The surface considered here is crowded with charge. Acidic and basic side chains sit close together on it, with histidines, a tryptophan and a few small or greasy patches between them. A binder has to satisfy the charges without setting like against like, and still find enough nonpolar surface to bury. The target is a DinB-like domain-containing protein from an unclassified member of the Acidobacteriota, and the binder is a 63-residue minibinder made of three helices. Every structure described here is a computed model, and whether a mutation strengthens, weakens or preserves binding is likewise a computed judgement, not a laboratory measurement.

Target sequence: MTLEIARGHLEATPSVLRALTTTLSAEVLSYREAPEHWTVFEVLCHLTDTEEHNWLPRLRVFFEADDDRRFRPMDRERGRQRYAEWSVDALLDAFAQRRAENLTALDDLRLTSADLERQAQHPQLGVVTAAQLLATWATHDHAHVAQISRVLVRCHGDAVGPWRAFFSLLRSDGTP

Starting binder sequence: MLSESTRKTRAEAKDFLKRMLKSASKSNESNSPAVQDRIRRIMKAVDKATTEEDIYQLMLQLI

A model of the two together, with the target as the first chain:
Amino acid sequence: MTLEIARGHLEATPSVLRALTTTLSAEVLSYREAPEHWTVFEVLCHLTDTEEHNWLPRLRVFFEADDDRRFRPMDRERGRQRYAEWSVDALLDAFAQRRAENLTALDDLRLTSADLERQAQHPQLGVVTAAQLLATWATHDHAHVAQISRVLVRCHGDAVGPWRAFFSLLRSDGTP
Amino acid sequence: MLSESTRKTRAEAKDFLKRMLKSASKSNESNSPAVQDRIRRIMKAVDKATTEEDIYQLMLQLI
């Protein structure tokens, strides 16, 4: 994945999230398919929190003078706690604004081909590159959009009647 | 009956969660007891999962 391709994906995500979630009822937004699985609202909280605290801070680690160049652990509970009383519209607005600011900051770094090869230490994954972080940032967006769509499929699963047979996401196991 | 692919995915997910649990126990920047309890709950959810898709969904929430 090139920087230009990743940037194009990152730029599109705010509009995709808004189109997918802006008409959802409070009941649908709070639907939980099983224990520990996130609701649509919780996914939006996570995306808004990681947009502030993860991607640009980690990208800057590749340029530190420190010998270690190590990513700090993420707080994965902060988004749900911080944004618990926010509206979906406020979350979507905050995400879009932070994404625009982050894309401006990314452009201002003037990343070269050599910069993309820079290395950092992930606490569980070991050595990673700046190119891999940028590709992961774009892929993370798509994965959470897919997660939202999965929750919506499962939320309405009883409504589809016999058409359930066509949806792998409505199956109770992995056997044919 | 779980597929071989699902059993392998479960084992890999649990191994990753064990490494996360070790990292959380050493961190000063997080609430280690609450973070550790969340990781343990996710491990139980992975053990109960019957499909690879359910396991990968839980793992996505750790990124």

In the starting model, helix 3 of the binder does much of the work. Its Leu58 and Leu60 supply nonpolar contacts, Gln61 supplies hydrogen bonds, and Glu53 and Asp54 pair with the target's Arg150 and Arg154. Helix 2 brings Arg38 and Arg41 to the target's acidic Glu36 and Glu77, while Phe16 and Met20 on helix 1 touch the loop at Gln124 and Leu125. This starting design is the first current lead.

The first variant carries R38I, in helix 2. It is thought to leave this binder about as able to bind the target as before, so the current lead stays unchanged. Arg38 forms salt bridges with the target's Glu36 and Glu77 but also lies near the like-charged Arg80. Ile38 gives up the salt bridges and rests against Arg76 and Glu77 instead. Nearby, the binder's Arg41 picks up a salt bridge with Glu77, which may offset part of the loss.

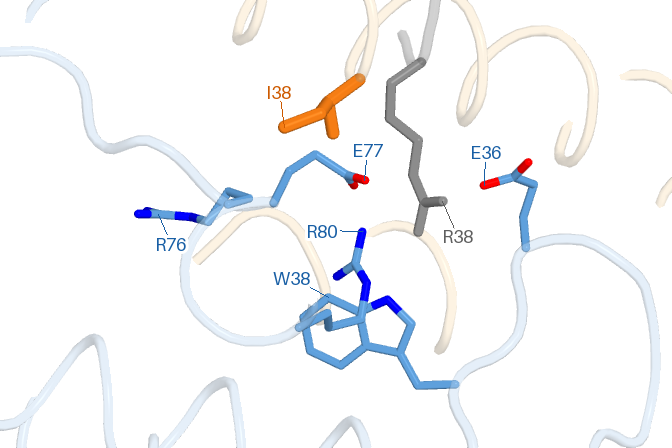
In this close-up of R38I, the old side chain is gray, the new one orange and the target's residues blue, with Glu36, Trp38, Arg76, Glu77 and Arg80 drawn. These views use one predicted model apiece and draw its polar contacts as dashes; a bond that most other predictions lack is treated as absent in the text.

The next mutation is L60W, in helix 3. Once it is made, the binder is expected to grip the target more loosely than the current lead does, and the mutation is dropped. Leu60 nestles against the target's Ala143, His144 and Gln147. The model finds no settled position for Trp60, so its contacts cannot be read with any trust. A plausible reason is size: the indole is much bulkier than the leucine side chain it replaces.

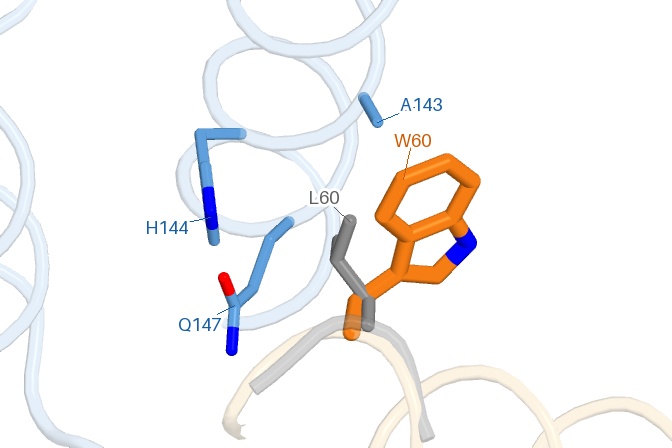
A close-up of L60W beside the target's Ala143, His144 and Gln147.

Q61M, one position along in helix 3, leaves what is predicted to be a weaker binder, and the current lead stands. Gln61 uses its side chain to hydrogen-bond to the backbone of the target's Glu36 and Trp38 and to Gln147, and it also lies against Trp38. Met61 touches Glu36, His37 and Trp38 but makes none of those hydrogen bonds. The likely cost is polarity, since a thioether side chain is a poor substitute for an amide here.

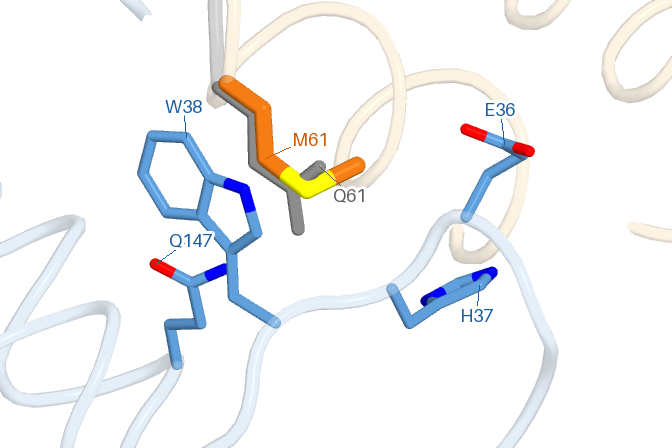
A close-up of Q61M with the target's Glu36, His37, Trp38 and Gln147.

The binder bearing L62V, near the end of helix 3, is predicted to engage the target about as tightly as the current lead does. The mutation is not carried forward. At this position the contact comes from the binder's backbone, which hydrogen-bonds to the target's Arg76 both before and after the change. That probably explains why swapping one nonpolar side chain for another matters so little, even though the neighboring Ile63 loses its contact with His140 in the model.

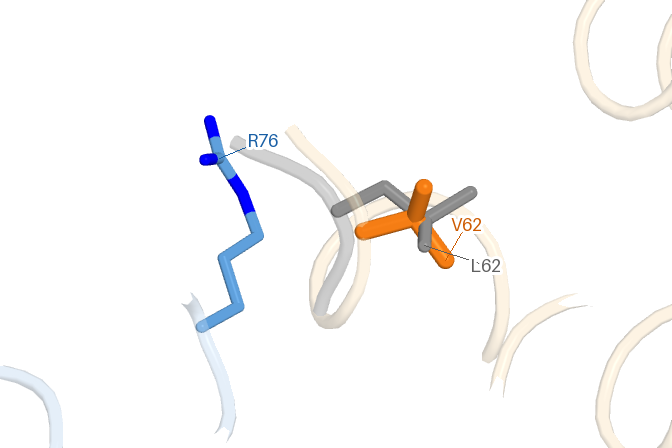
A close-up of L62V and the target's Arg76.

Q61F returns to the glutamine of helix 3. The variant's predicted affinity for the target decreases, and Gln61 is kept. The hydrogen bonds to Glu36, Trp38 and Gln147 are again at stake, and Phe61 has no side-chain group to replace them. Nor does the model place the ring with confidence, so any new contacts remain unknown. The result agrees with the methionine variant in suggesting that nonpolar character alone does not suffice here.

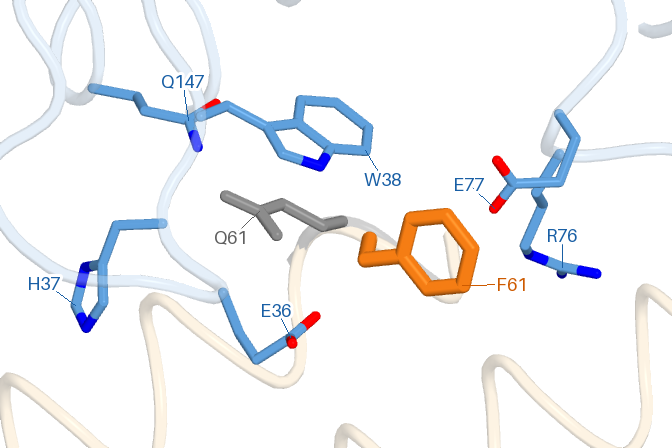
A close-up of Q61F among the target's Glu36, His37, Trp38, Arg76, Glu77 and Gln147.

The T51Q variant changes the loop before helix 3. It is thought to leave this binder roughly as able to bind the target as the current lead, which therefore does not change. Thr51 rests against the target's Asp173. Gln51 trades that contact for a side-chain hydrogen bond to the backbone of Arg171. One modest contact replaces another, which may be why the prediction hardly moves.

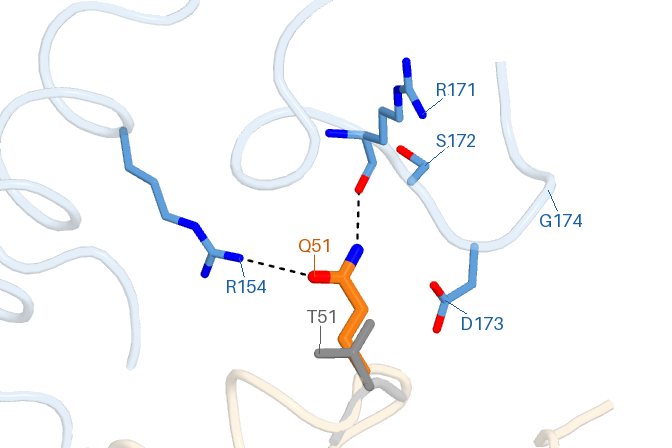
A close-up of T51Q near the target's Arg154, Arg171, Ser172, Asp173 and Gly174.

Q61A trims the same helix 3 glutamine to a methyl group. Once it is made, the binder is predicted to grip the target more loosely than the current lead does, and the mutation is rejected. Ala61 still touches the target's Trp38, but every hydrogen bond made by Gln61 is gone. Asp54 of the binder gains a contact with His37, evidently without making up the difference. Large, aromatic or small, the three nonpolar replacements at this position share one deficit: they lack the amide.

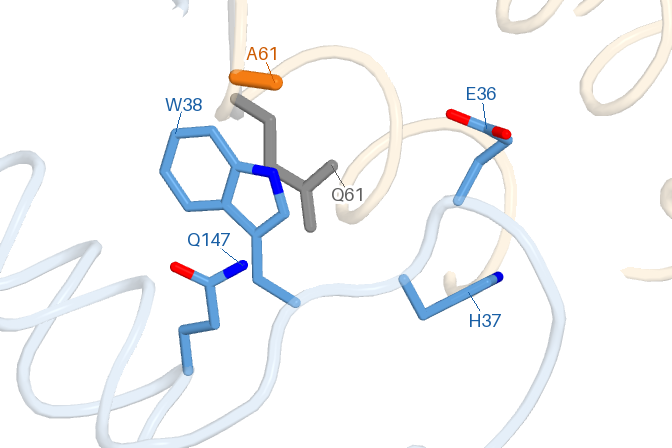
A close-up of Q61A with the target's Glu36, His37, Trp38 and Gln147.

L60Y tries another aromatic residue at position 60 of helix 3, and it leaves a binder that is expected to be weaker. Leu60 remains in the current lead. Tyr60 keeps the contacts with the target's Ala143 and Gln147 but loses the one with His144. Elsewhere the binder's Asp54 loses its salt bridge with Arg154, and Gln61 loses its hydrogen bond to Gln147. As with tryptophan, the larger aromatic side chain seems to suit this spot less well than leucine.

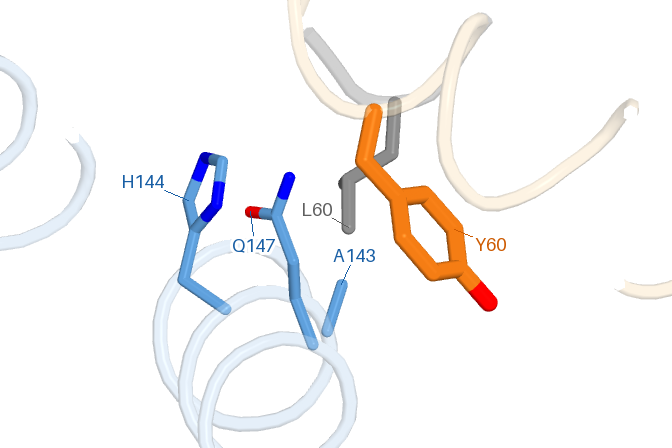
A close-up of L60Y against the target's Ala143, His144 and Gln147.

E29D shortens an acidic side chain in the loop before helix 2. The binder bearing it is predicted to engage the target more tightly than the current lead does, so E29D is carried forward. Glu29 has no steady contact with the target, whereas Asp29 comes close to the like-charged Asp75, which by itself should not help. The gains lie next door: the binder's Asn31 now touches Asp75 and hydrogen-bonds to Gln81, and Val35 also reaches Asp75. These may outweigh the local repulsion, though the model also loses the backbone hydrogen bond from Glu53 to Arg150.

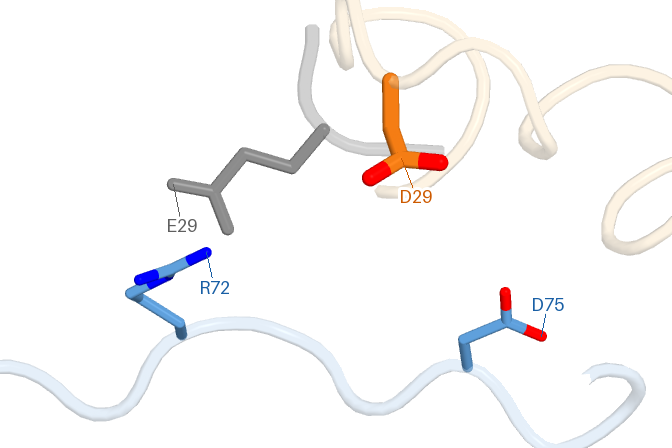
A close-up of E29D with the target's Arg72 and Asp75.

L58T, in helix 3, is tested on this new lead. The variant's predicted affinity for the target falls sharply, and Leu58 is retained. Leu58 lies against the target's Glu36 and His37, using the nonpolar part of its side chain. Thr58 is smaller and more polar, and the model cannot place it reliably. Loss of nonpolar bulk is the simplest explanation for so large a drop.

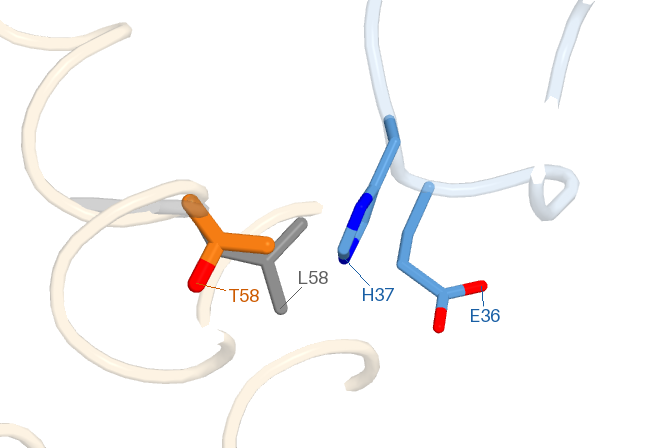
A close-up of L58T beside the target's Glu36 and His37.

Q57N, also in helix 3, shortens an amide side chain by one carbon. The variant is thought to leave this binder better able to bind the target, and it becomes the current lead. In the model it replaces, Gln57 merely touches the target's Arg150. Asn57 keeps that contact, adds one with His37, and hydrogen-bonds to both His37 and Gln147; its backbone also hydrogen-bonds to Gln147. The shorter amide apparently fits better among these polar neighbors. Glu53 meanwhile exchanges its salt bridge with Arg150 for a backbone hydrogen bond to the same residue.

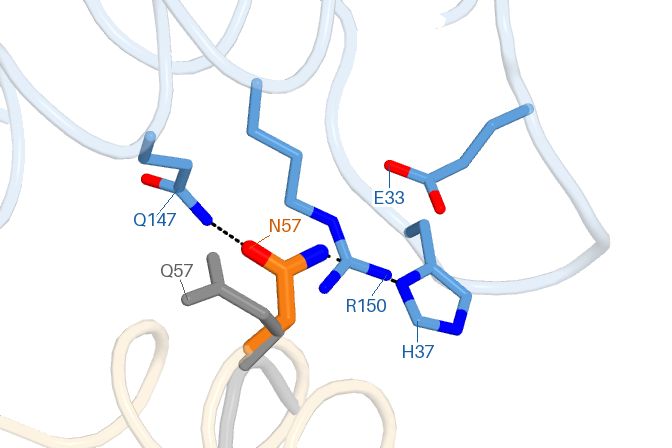
A close-up of Q57N with the target's Glu33, His37, Gln147 and Arg150.

R41Q removes a positive charge from helix 2. Once it is made, the binder is expected to grip the target about as tightly as the current lead does, and Arg41 stays. Arg41 touches the target's Glu36 and forms a salt bridge with it; Gln41 keeps the touch and loses the salt bridge. Arg38, still present in this background, also pairs with Glu36, which may be why the loss is tolerated.

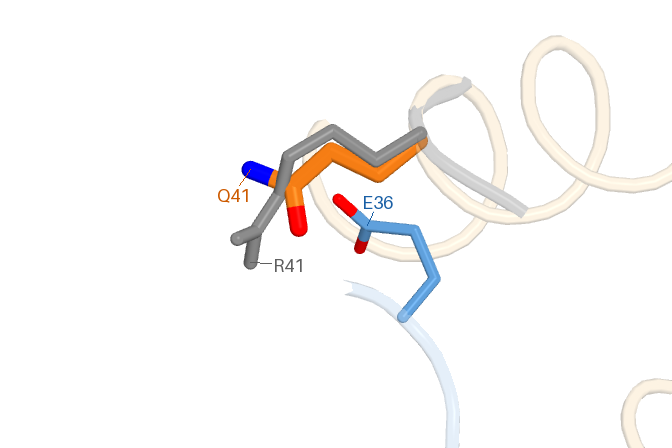
A close-up of R41Q and the target's Glu36.

A34R places a large positive side chain in helix 2, and it leaves a binder predicted to be weaker. The current lead keeps Ala34, which has only slight contact with the target's Glu77 and Gln81. On paper Arg34 looks attractive, with a salt bridge to Asp75, a hydrogen bond to Gln81 and contacts with Glu77 and Gln81. In exchange, the binder's Asn31 loses its own hydrogen bond to Gln81. That loss looks small beside the gains, so the listed contacts do not really explain the outcome.

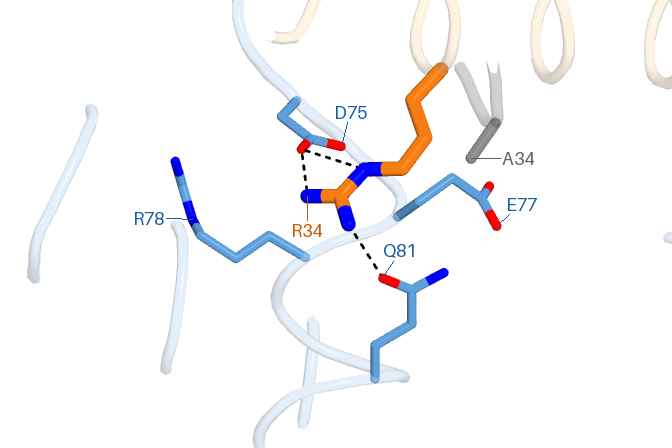
A close-up of A34R near the target's Asp75, Glu77, Arg78 and Gln81.

R38T returns to the helix 2 arginine, now in the background of E29D and Q57N. The binder bearing it is predicted to engage the target more tightly than the current lead does, and the mutation is kept. Arg38 pairs with the target's Glu36 and touches Glu77, but again sits near the like-charged Arg80. Thr38 is small and uncharged, and hydrogen-bonds to Glu77 while resting against it. Relief from the repulsion is a reasonable inference. Asp29 also shifts in the model, leaving Asp75 for a salt bridge with Arg72, while Asn31 gives up its contacts with Asp75.

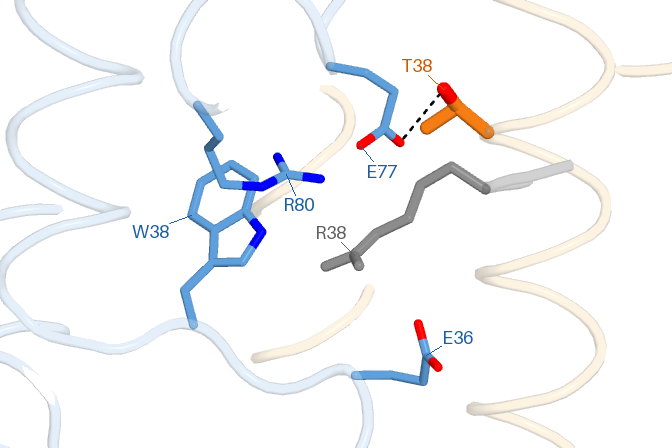
A close-up of R38T with the target's Glu36, Trp38, Glu77 and Arg80.

R41Q is now repeated in the new lead, where position 38 is threonine. This time the variant's predicted affinity for the target drops steeply, and Arg41 is retained. Arg41 here forms salt bridges with both Glu36 and Glu77, despite lying near Arg80. Gln41 forms neither and scarcely reaches Glu36, and Thr38 loses its contact with Glu77. With Arg38 gone, Arg41 is probably the main positive charge left to answer these two acids, so the same mutation costs far more.

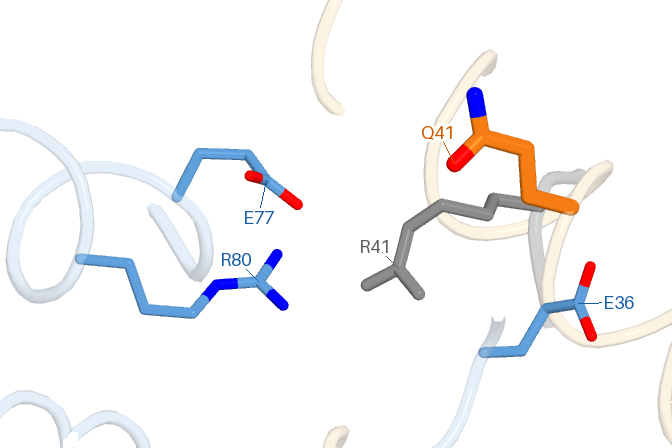
A close-up of R41Q, in the background that carries Thr38, with the target's Glu36, Glu77 and Arg80.

N57Q restores the original glutamine in helix 3 while leaving the other accepted mutations in place. The variant is thought to leave this binder less able to bind the target, so Asn57 stays. Gln57 touches the target's Gln147 and Arg150 but loses the hydrogen bonds to His37 and Gln147. This reversal supports the earlier inference that the shorter amide suits the site.

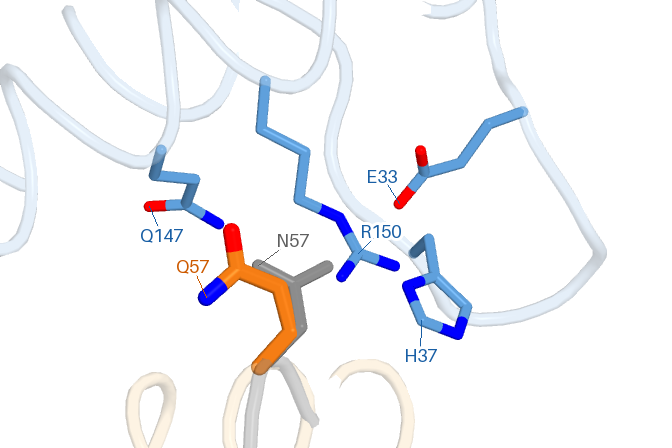
A close-up of N57Q with the target's Glu33, His37, Gln147 and Arg150.

K18R exchanges one positive side chain for another in helix 1. Once it is made, the binder is expected to grip the target about as tightly as the current lead does, and Lys18 remains. Neither residue has a steady contact with the target, and the charge is unchanged, so there is little reason to expect a difference.

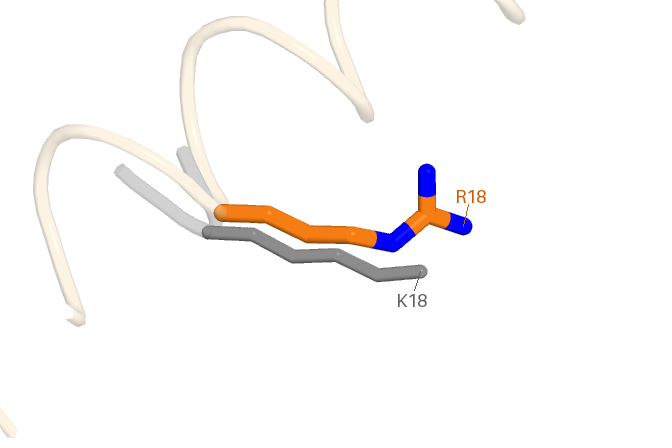
A close-up of K18R, where no target residue is close enough to be drawn.

The best design overall is therefore the lead that carries E29D, Q57N and R38T together. It is predicted to bind far better than the starting design.

Final binder sequence: MLSESTRKTRAEAKDFLKRMLKSASKSNDSNSPAVQDTIRRIMKAVDKATTEEDIYNLMLQLI

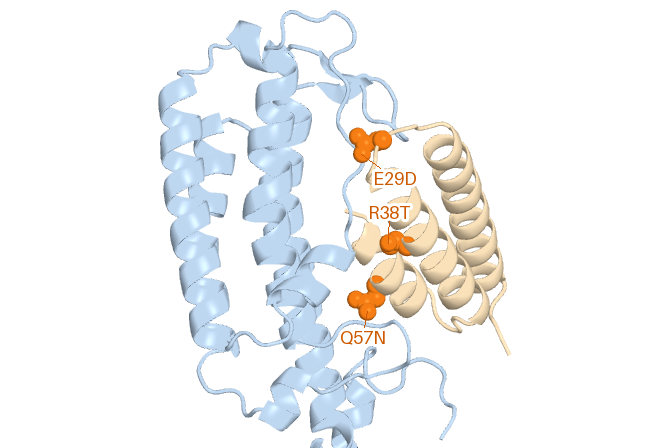
The whole final complex, with the target in pale blue, the binder in pale orange and the side chains that differ from the start shown as orange spheres.

Taken together, the predictions favor a binder that meets this target with matched polar groups around a few well-sized nonpolar contacts. Helix 3 carries much of the interface. Position 58 wants a nonpolar side chain such as leucine against Glu36 and His37, and threonine is a poor choice. Position 60 also favors leucine, and both aromatic replacements tried there are predicted to weaken binding. Position 61 wants the glutamine amide, which in the final model hydrogen-bonds to the backbone of Glu36 and to Trp38; methionine, phenylalanine and alanine all fall short. Position 57 prefers asparagine to glutamine, a preference seen in both directions of the exchange.

On helix 2, the target's Glu36 and Glu77 call for a positive charge, but its placement matters. Arginine at position 41 is expendable while Arg38 is present and appears crucial once position 38 is threonine. Threonine at 38 is favored in the improved background, while isoleucine is roughly neutral in the original one; because the backgrounds differ, the two cannot be ranked directly. Nearby, a small residue at position 34 is preferred to arginine, a warning that an added salt bridge does not guarantee a gain.

In the loop before helix 2, aspartate at 29 is favored over glutamate, perhaps through its effect on neighboring contacts; its salt bridge with Arg72 appears only in the model that also carries R38T. Positions 18, 51 and 62 tolerate the single substitutions tried, so they offer little leverage on this evidence. What to avoid, then, is losing the amide at 61, putting bulky aromatics at 60, shrinking the nonpolar contact at 58, or leaving Glu36 and Glu77 without a positive partner.